Designing a nanobody against a Ruminococcus WXG100 protein

A helical surface that mixes hydrophobic side chains with acids and bases poses a chemical problem: a binder must cover the greasy parts without stranding charges away from water. Here the surface belongs to a WXG100 family type VII secretion target from Ruminococcus.

Target sequence: MSEHTIRAQTEHPEEAILAFSKELGEYVDTMSRLFLQLKQEHANMHDFWRGEQYDRFSAFLDATVADAVKQLKLLHAMEGDLARKAKLLREAQRQ

Starting nanobody: EVQLVESGGGLVQAGGSLRLSCVASGIFSILFKVAWYRQPPGNERDWVATIKRAETDYADSVKGRFTVSRDNAKNTLYLQMNSLEPEDTATYYCWDRVLKIWGQGTLVTVSS

Here is the predicted structure of the unmutated complex.
């Protein structure tokens, strides 16, 4: 059996965790802006789209965005937890 | 719709303290990356403090005197202002950098 080659990132796990936390945060920010933009564009459509089909789509979109916001809040909390874990690991290695 | 509403401004004597609040409301009320700005009378809007993720940052003129914090359960951002000086007189605004929205502002007047 051959030895598995370890990448340079695995030699500094606290740095890899922190980098992932930052990437997760950027993803959360981008998705938050895109969902808000989707809501705003849909609301703007009311200027020239009205009726029962618009209302049903609006209700579906509201439910979809509400679920997305819940998940984005959880991912944001995970981002913070990962950042704290990385800082604790870094401090432990220095001591 | 999402809305930011500042409150807690008022008249205070120099050396005093004041806590401002910024409440996010609506179905999309998220406060991930938020900042305080202030606009002194007759001047442009200046950055005061930012809170994003787990980091806070402050303008040099307020370091050690102002503290920003967040209560995620209430979707509220706070600015604790201590050791206030007349130069801190301004309308204070909340800014959500992710959603790109401003609040309406709250006036703080610091008298000698």
């Amino acid at each position: 059996m051959s030895e598995h080659t370890i990448r340079a990132q695995t030699e500094h796990p606290e740095e890899a965790i922190l980098a992932f936390s930052k990437e997760l945060g950027e993803y959360v920010d981008t998705m938050s802006r895109l969902f808000l933009q989707l809501k705003q564009e849909h609301a703007n459509m009311h200027d020239f789209w009205r009726g029962e089909q618009y209302d049903r789509f609006s209700a579906f979109l509201d439910a979809t965005v509400a679920d997305a916001v819940k998940q984005l809040k959880l991912l944001h909390a995970m981002e913070g937890d990962l950042a704290r874990k990385a800082k604790l690991l870094r401090e432990a290695q220095r001591q | 719709e999402v809305q930011l509403v500042e409150s807690g401004g008022g008249l205070v004597q120099a050396g005093g303290s004041l806590r401002l609040s910024c409440v996010a409301s609506g179905i999309f009320s998220i406060l991930f990356k938020v900042a305080w700005y202030r606009q002194p009378p007759g001047n442009e809007r200046d950055w005061v403090a930012t809170i994003k993720r787990a980091e806070t940052d402050y303008a040099d003129s307020v370091k050690g005197r102002f503290t920003v914090s967040r209560d995620n359960a209430k979707n509220t951002l706070y600015l604790q202002m201590n050791s206030l000086e007349p130069e801190d007189t301004a309308t204070y605004y909340c800014w959500d950098r992710v959603l790109k929205i401003w609040g309406q502002g709250t006036l703080v007047t610091v008298s000698s």

All structures and binding outcomes here are computed, not measured. Each round changes the parent, meaning the best nanobody so far. Numbering is sequential along each chain, following no antibody scheme.

1. Problem: Binder Ile27 lies in CDR1, and the starting design has no reliable placement on the target. Does I27K undermine predicted binding? Solution: Yes, the variant fares worse. It too lacks a reliable placement, so contacts cannot explain why.

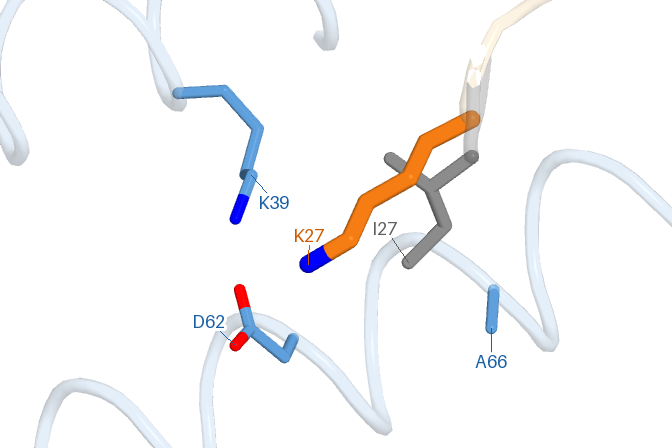
I27K with target Lys39, Asp62 and Ala66; close-ups show the old side chain gray, the new orange and target residues blue. Here and below, any dashes link polar atoms that lie close in one sampled model; the text follows the consensus of the predictions, so the two can differ.

2. Problem: Binder Arg53, in CDR2, has no assignable partner. Would R53H give a better predicted binder? Solution: Yes, far better, and it becomes the parent. The nanobody now docks convincingly, with His53 resting on target His76 and Gly80 and hydrogen-bonding to the former. A compact ring may suit the space beside glycine better than long, charged arginine.

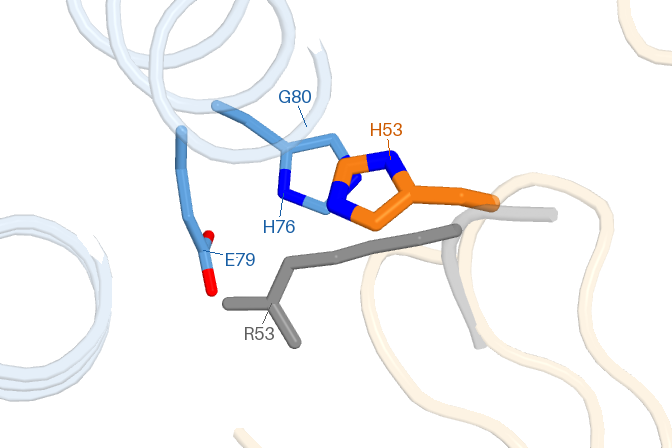
R53H with target His76, Glu79 and Gly80, the old binder superimposed on the new pose.

3. Problem: Binder Leu99, in CDR3, lies against target Ser32 and Leu36. Can I order L99I without losing binding? Solution: No, predicted binding drops. Isoleucine keeps only target Leu36, while binder Phe28 picks up target Ser32. Branching nearer the backbone probably fits less well.

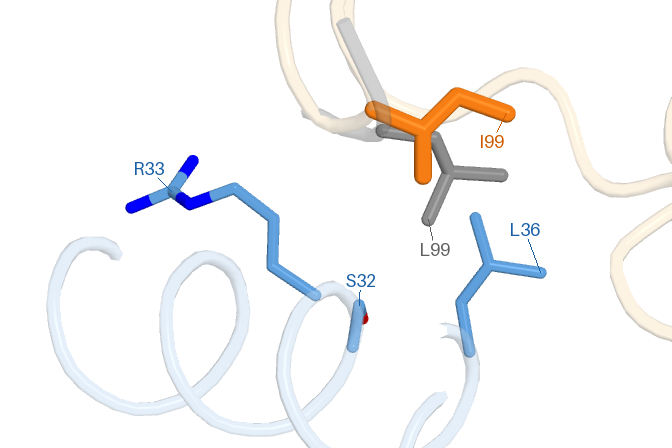
L99I with target Ser32, Arg33 and Leu36.

4. Problem: Is binding impaired by L99N, which replaces the same leucine against target Ser32 and Leu36? Solution: Yes, severely, in the prediction. No dependable complex forms, suggesting that a polar amide cannot replace leucine's hydrophobic contact.

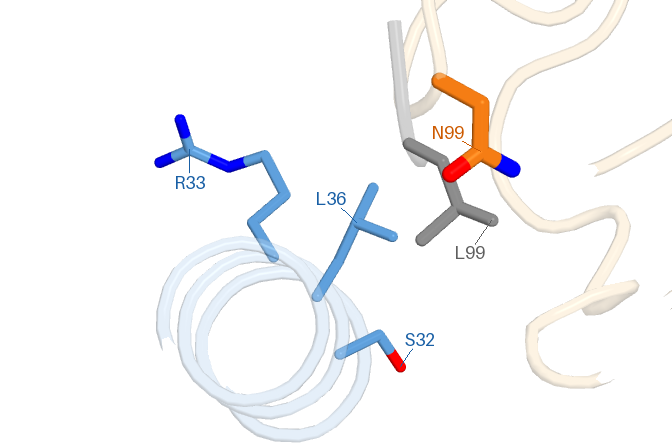
L99N with target Ser32, Arg33 and Leu36.

5. Problem: Binder Phe32, in CDR1, nestles among target Val28, Leu72, Lys73 and His76. How does F32L compare with the parent? Solution: It is predicted to underperform. Leucine retains only target His76, and binder His53 loses its hydrogen bond, though binder Phe28 and Ile30 gain contacts. Leucine seems too small to span this patch.

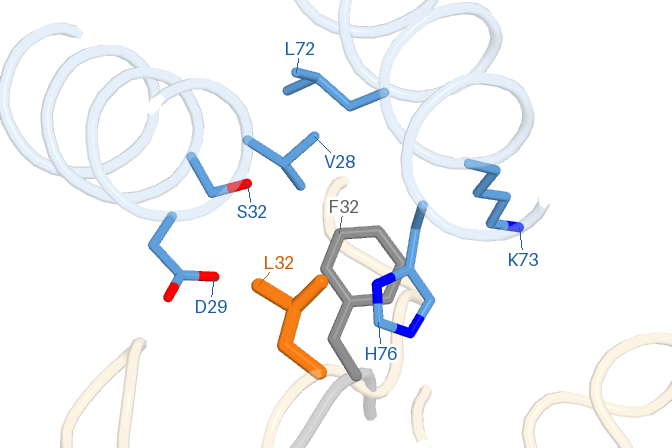
F32L with target Val28, Leu72, Lys73 and His76.

6. Problem: Binder Lys33, in CDR1, forms a salt bridge with target Asp29. With K33I, is binding tightened or loosened? Solution: Greatly loosened, the prediction suggests. Docking becomes uncertain, perhaps because a branched hydrocarbon suits these polar surroundings poorly.

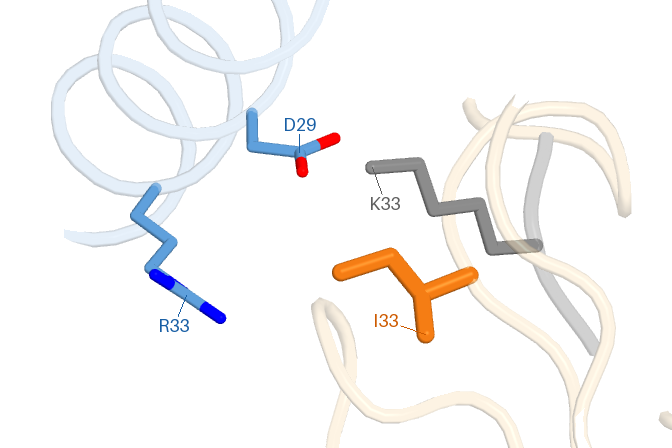
K33I with target Asp29 and Arg33.

7. Problem: In CDR3, binder Val98 touches target Asp29 and makes a backbone hydrogen bond to target Arg33, which binder Lys100 grazes. Do V98N and K100I together undermine the parent? Solution: Yes, predicted binding suffers badly. No trustworthy pose remains, and neither change can be blamed alone.

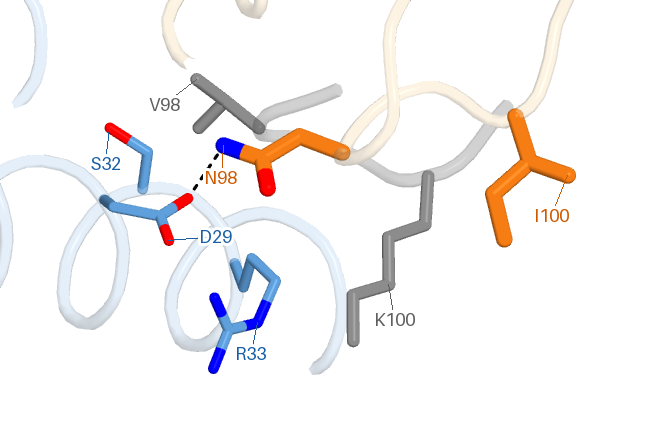
V98N and K100I with target Asp29, Ser32 and Arg33.

8. Problem: Would F32I, replacing the ring among target Val28, Leu72, Lys73 and His76, give a better binder? Solution: No, a far worse one is predicted. The nanobody finds no settled position. Isoleucine presumably lacks the ring's reach, and its branching may fit even less well than leucine's.

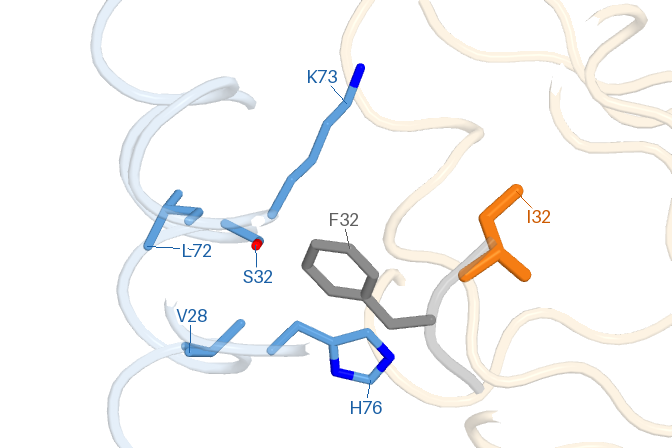
F32I with target Val28, Leu72, Lys73 and His76.

9. Problem: Binder Phe32 occupies that same patch, while Lys52 in CDR2 pairs with target Glu79. Can I order F32W with K52L without losing binding? Solution: No, expect a steep drop. Tryptophan keeps phenylalanine's partners, but binder Leu52 makes no lasting contact and His53 loses its hydrogen bond. Binder Lys33 now reaches target His76 and Glu79. Either added bulk or lost charge could be responsible.

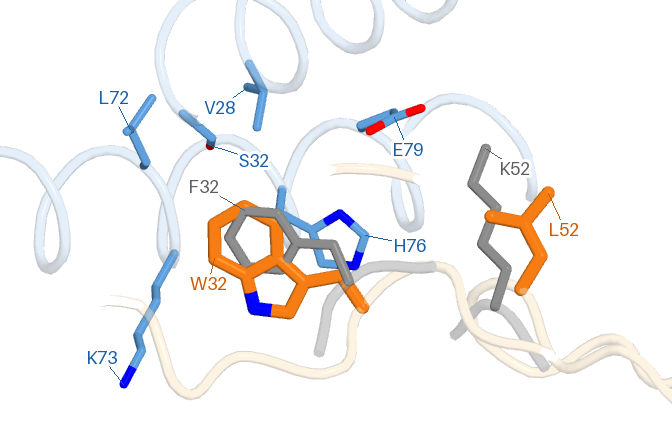
F32W and K52L with target Val28, Leu72, Lys73, His76 and Glu79.

10. Problem: Binder Ala54, in CDR2, has no consistent partner. Is binding impaired by A54E? Solution: Not at all; predicted binding is enhanced, and this becomes the parent. Glutamate forms a salt bridge with target Arg84, and binder Phe28 gains contact with target Lys39. The added charge pair plausibly extends the interface.

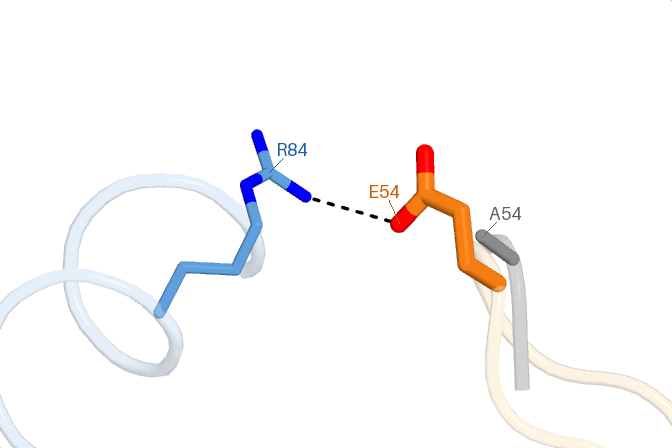
A54E with target Arg84.

11. Problem: Binder Leu99 still meets target Ser32 and Leu36. How does L99E compare with the parent? Solution: It is predicted to fall far short. Reliable docking disappears, probably because burying a carboxylate against target Leu36 is costly.

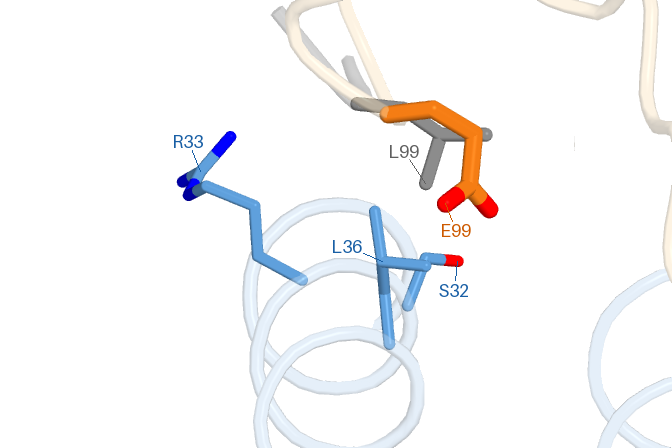
L99E with target Ser32, Arg33 and Leu36, the variant superimposed on the earlier design's pose.

12. Problem: Binder His53 rests on target His76 and Gly80. With H53L, is binding tightened or loosened? Solution: Loosened, as modelled. Leucine touches target His76 and Glu79, and binder Lys52 loses its salt bridge to that glutamate. Leucine may be crowding the charge pair.

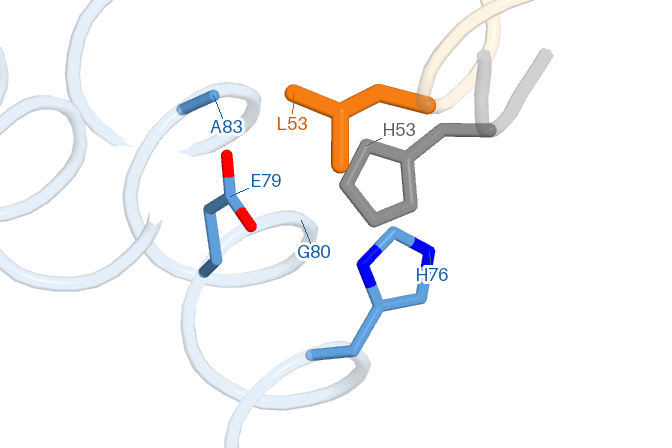
H53L with target His76, Glu79, Gly80 and Ala83.

13. Problem: In CDR1, binder Ser29 brushes target Lys73, part of the patch under binder Phe32. Do S29E and F32Y undermine the parent? Solution: Yes, predicted binding falls sharply. Glutamate still only brushes target Lys73, and tyrosine retains just target His76. Binder Lys52 loses its salt bridge as other contacts shift. The added hydroxyl may displace the ring, though its effect is not isolated.

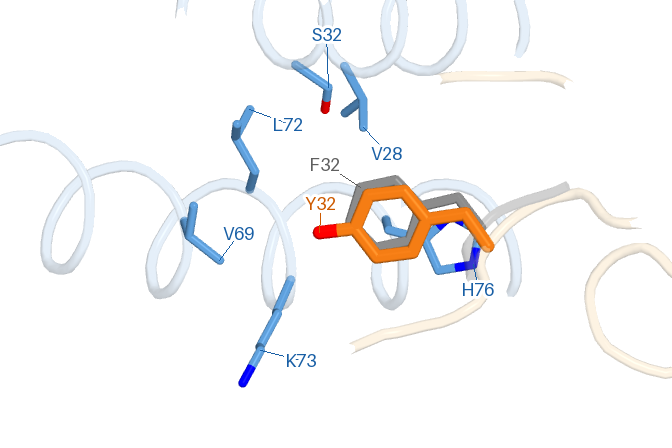
F32Y with target Val28, Leu72, Lys73 and His76.

14. Problem: Would S29A, trimming the serine that skims target Lys73, give a better binder? Solution: No, an equivalent one is predicted, so the parent stays. Alanine makes the same glancing contact, suggesting that serine's hydroxyl contributes little.

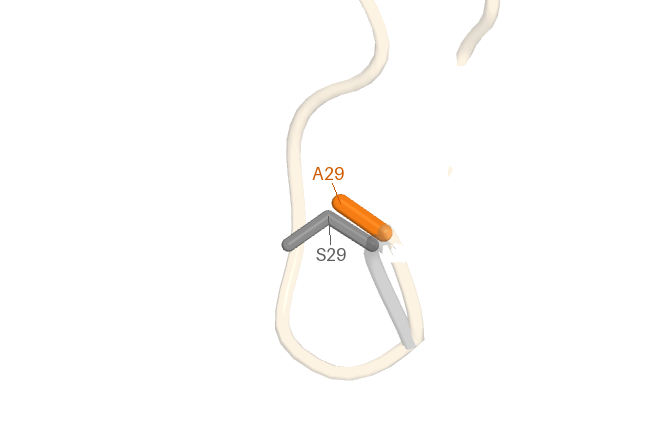
S29A, with no target residue near enough to draw.

15. Problem: In CDR1, binder Ile30 grazes target Ser32, Val69 and Lys73, while binder Lys33 no longer has a steady partner. Can I order I30L with K33H without losing binding? Solution: Yes, predicted binding improves, and both are carried forward. Leucine grazes the same residues and histidine finds no regular partner, so contacts explain neither the gain nor which change supplies it.

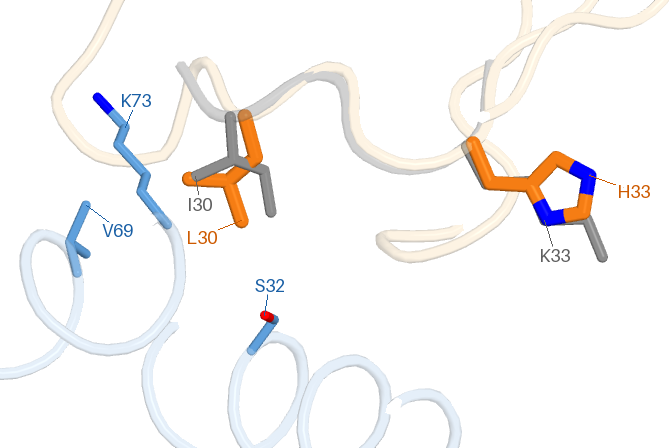
I30L and K33H with target Ser32, Val69 and Lys73.

16. Problem: Binder Lys100 sits near target Arg33, another positive charge. Is binding impaired by K100R? Solution: No, predicted binding is preserved, and the parent stays. Arginine adds packing against target Arg33, but the likely repulsion remains.

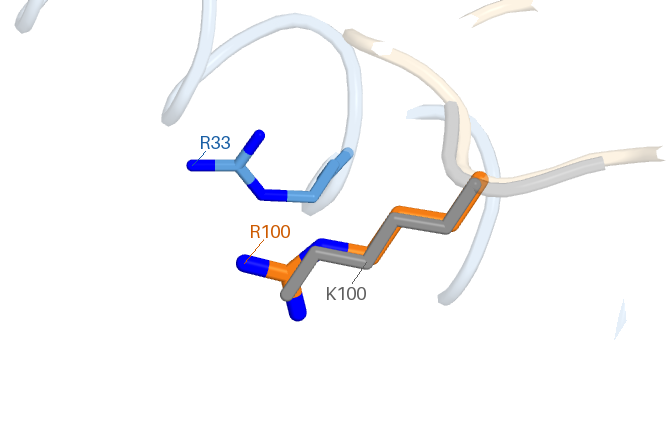
K100R with target Arg33.

17. Problem: Binder Asp57, in CDR2, makes no persistent contact. How does D57K compare with the parent? Solution: It is predicted to match the parent, which is retained. Lysine also finds no partner, which may explain the tolerance, although binder Glu1 loses contact with target Leu36.

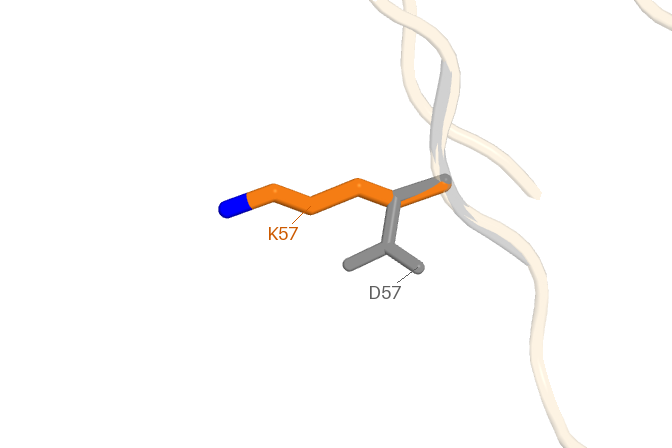
D57K, with no target residue near enough to draw.

18. Problem: Binder Phe32 covers target Val28, Leu72, Lys73 and His76, and binder Lys52 pairs with target Glu79. With F32S and K52D, is binding tightened or loosened? Solution: Much loosened, by prediction. No credible pose survives. Serine removes the ring and aspartate would set acid against acid; either could account for the loss.

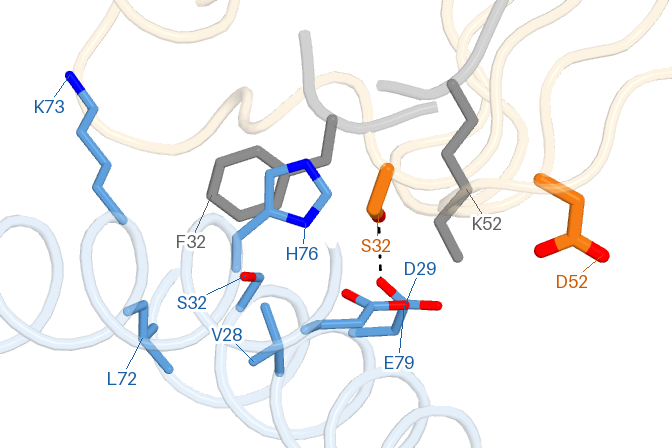
F32S and K52D with target Val28, Leu72, Lys73, His76 and Glu79.

19. Problem: Binder Val98 touches target Asp29 and bonds through its backbone to target Arg33. Does V98R undermine the parent? Solution: Yes, predicted binding is far weaker. Arginine keeps both interactions and adds a hydrogen bond to target Ser32. Binder Ile27 and Phe28 gain contacts, but binder Glu1 loses target Leu36 and its salt bridge with target Lys39. The longer side chain may shift the whole nanobody unfavorably.

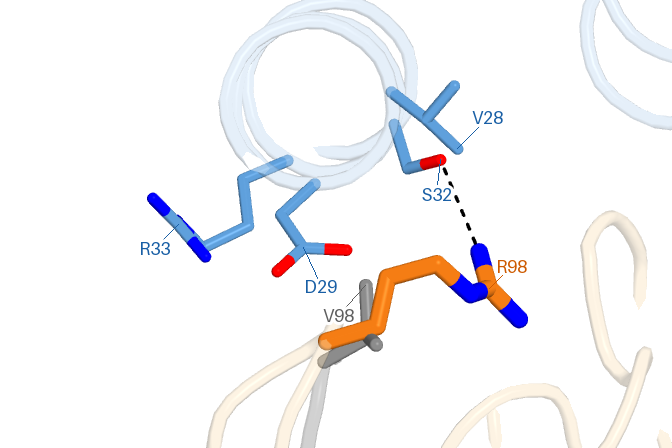
V98R with target Val28, Asp29, Ser32 and Arg33.

The best design comes from round 15 and carries I30L, K33H, R53H and A54E. It is predicted to bind far better than the start, with a confidently modelled interface.

Final sequence: EVQLVESGGGLVQAGGSLRLSCVASGIFSLLFHVAWYRQPPGNERDWVATIKHEETDYADSVKGRFTVSRDNAKNTLYLQMNSLEPEDTATYYCWDRVLKIWGQGTLVTVSS

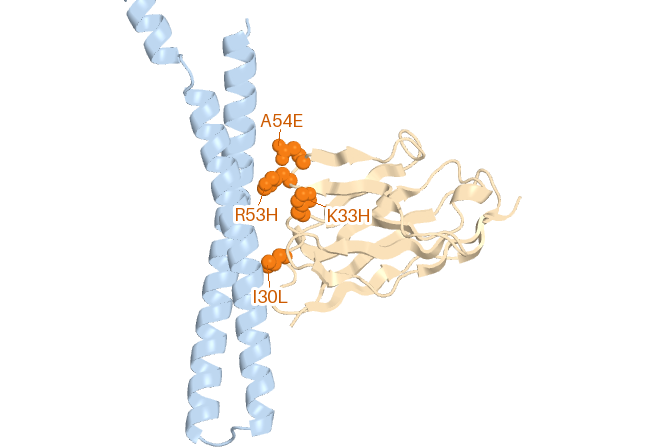
The final complex, with the target pale blue, the binder pale orange and side chains that differ from the start as orange spheres.

The predictions favor hydrophobic anchors flanked by matched charges. Binder Phe32 spans target Val28, Leu72, Lys73 and His76, while binder Leu99 covers target Ser32 and Leu36. Binder Phe28, never varied, lies against target Phe35, Leu36, Lys39, Val65 and Val69. Histidine at binder position 53 fits against target His76 and Gly80, hydrogen-bonding to the glycine backbone in the final model. Binder Lys52, Glu54, Glu55 and Glu1 pair with target Glu79, Arg84, Lys87 and Lys39 respectively, though only the benefit of binder Glu54 is tested alone.

On the binder, the predictions also favor compact valine at 98 and the combination of Leu30 with His33, while positions 29, 57 and 100 allow some latitude. They argue against aliphatic replacements at 32, 33 and 53, against polar or differently branched residues at 99, and against long, charged arginine at 98, even though it adds contacts.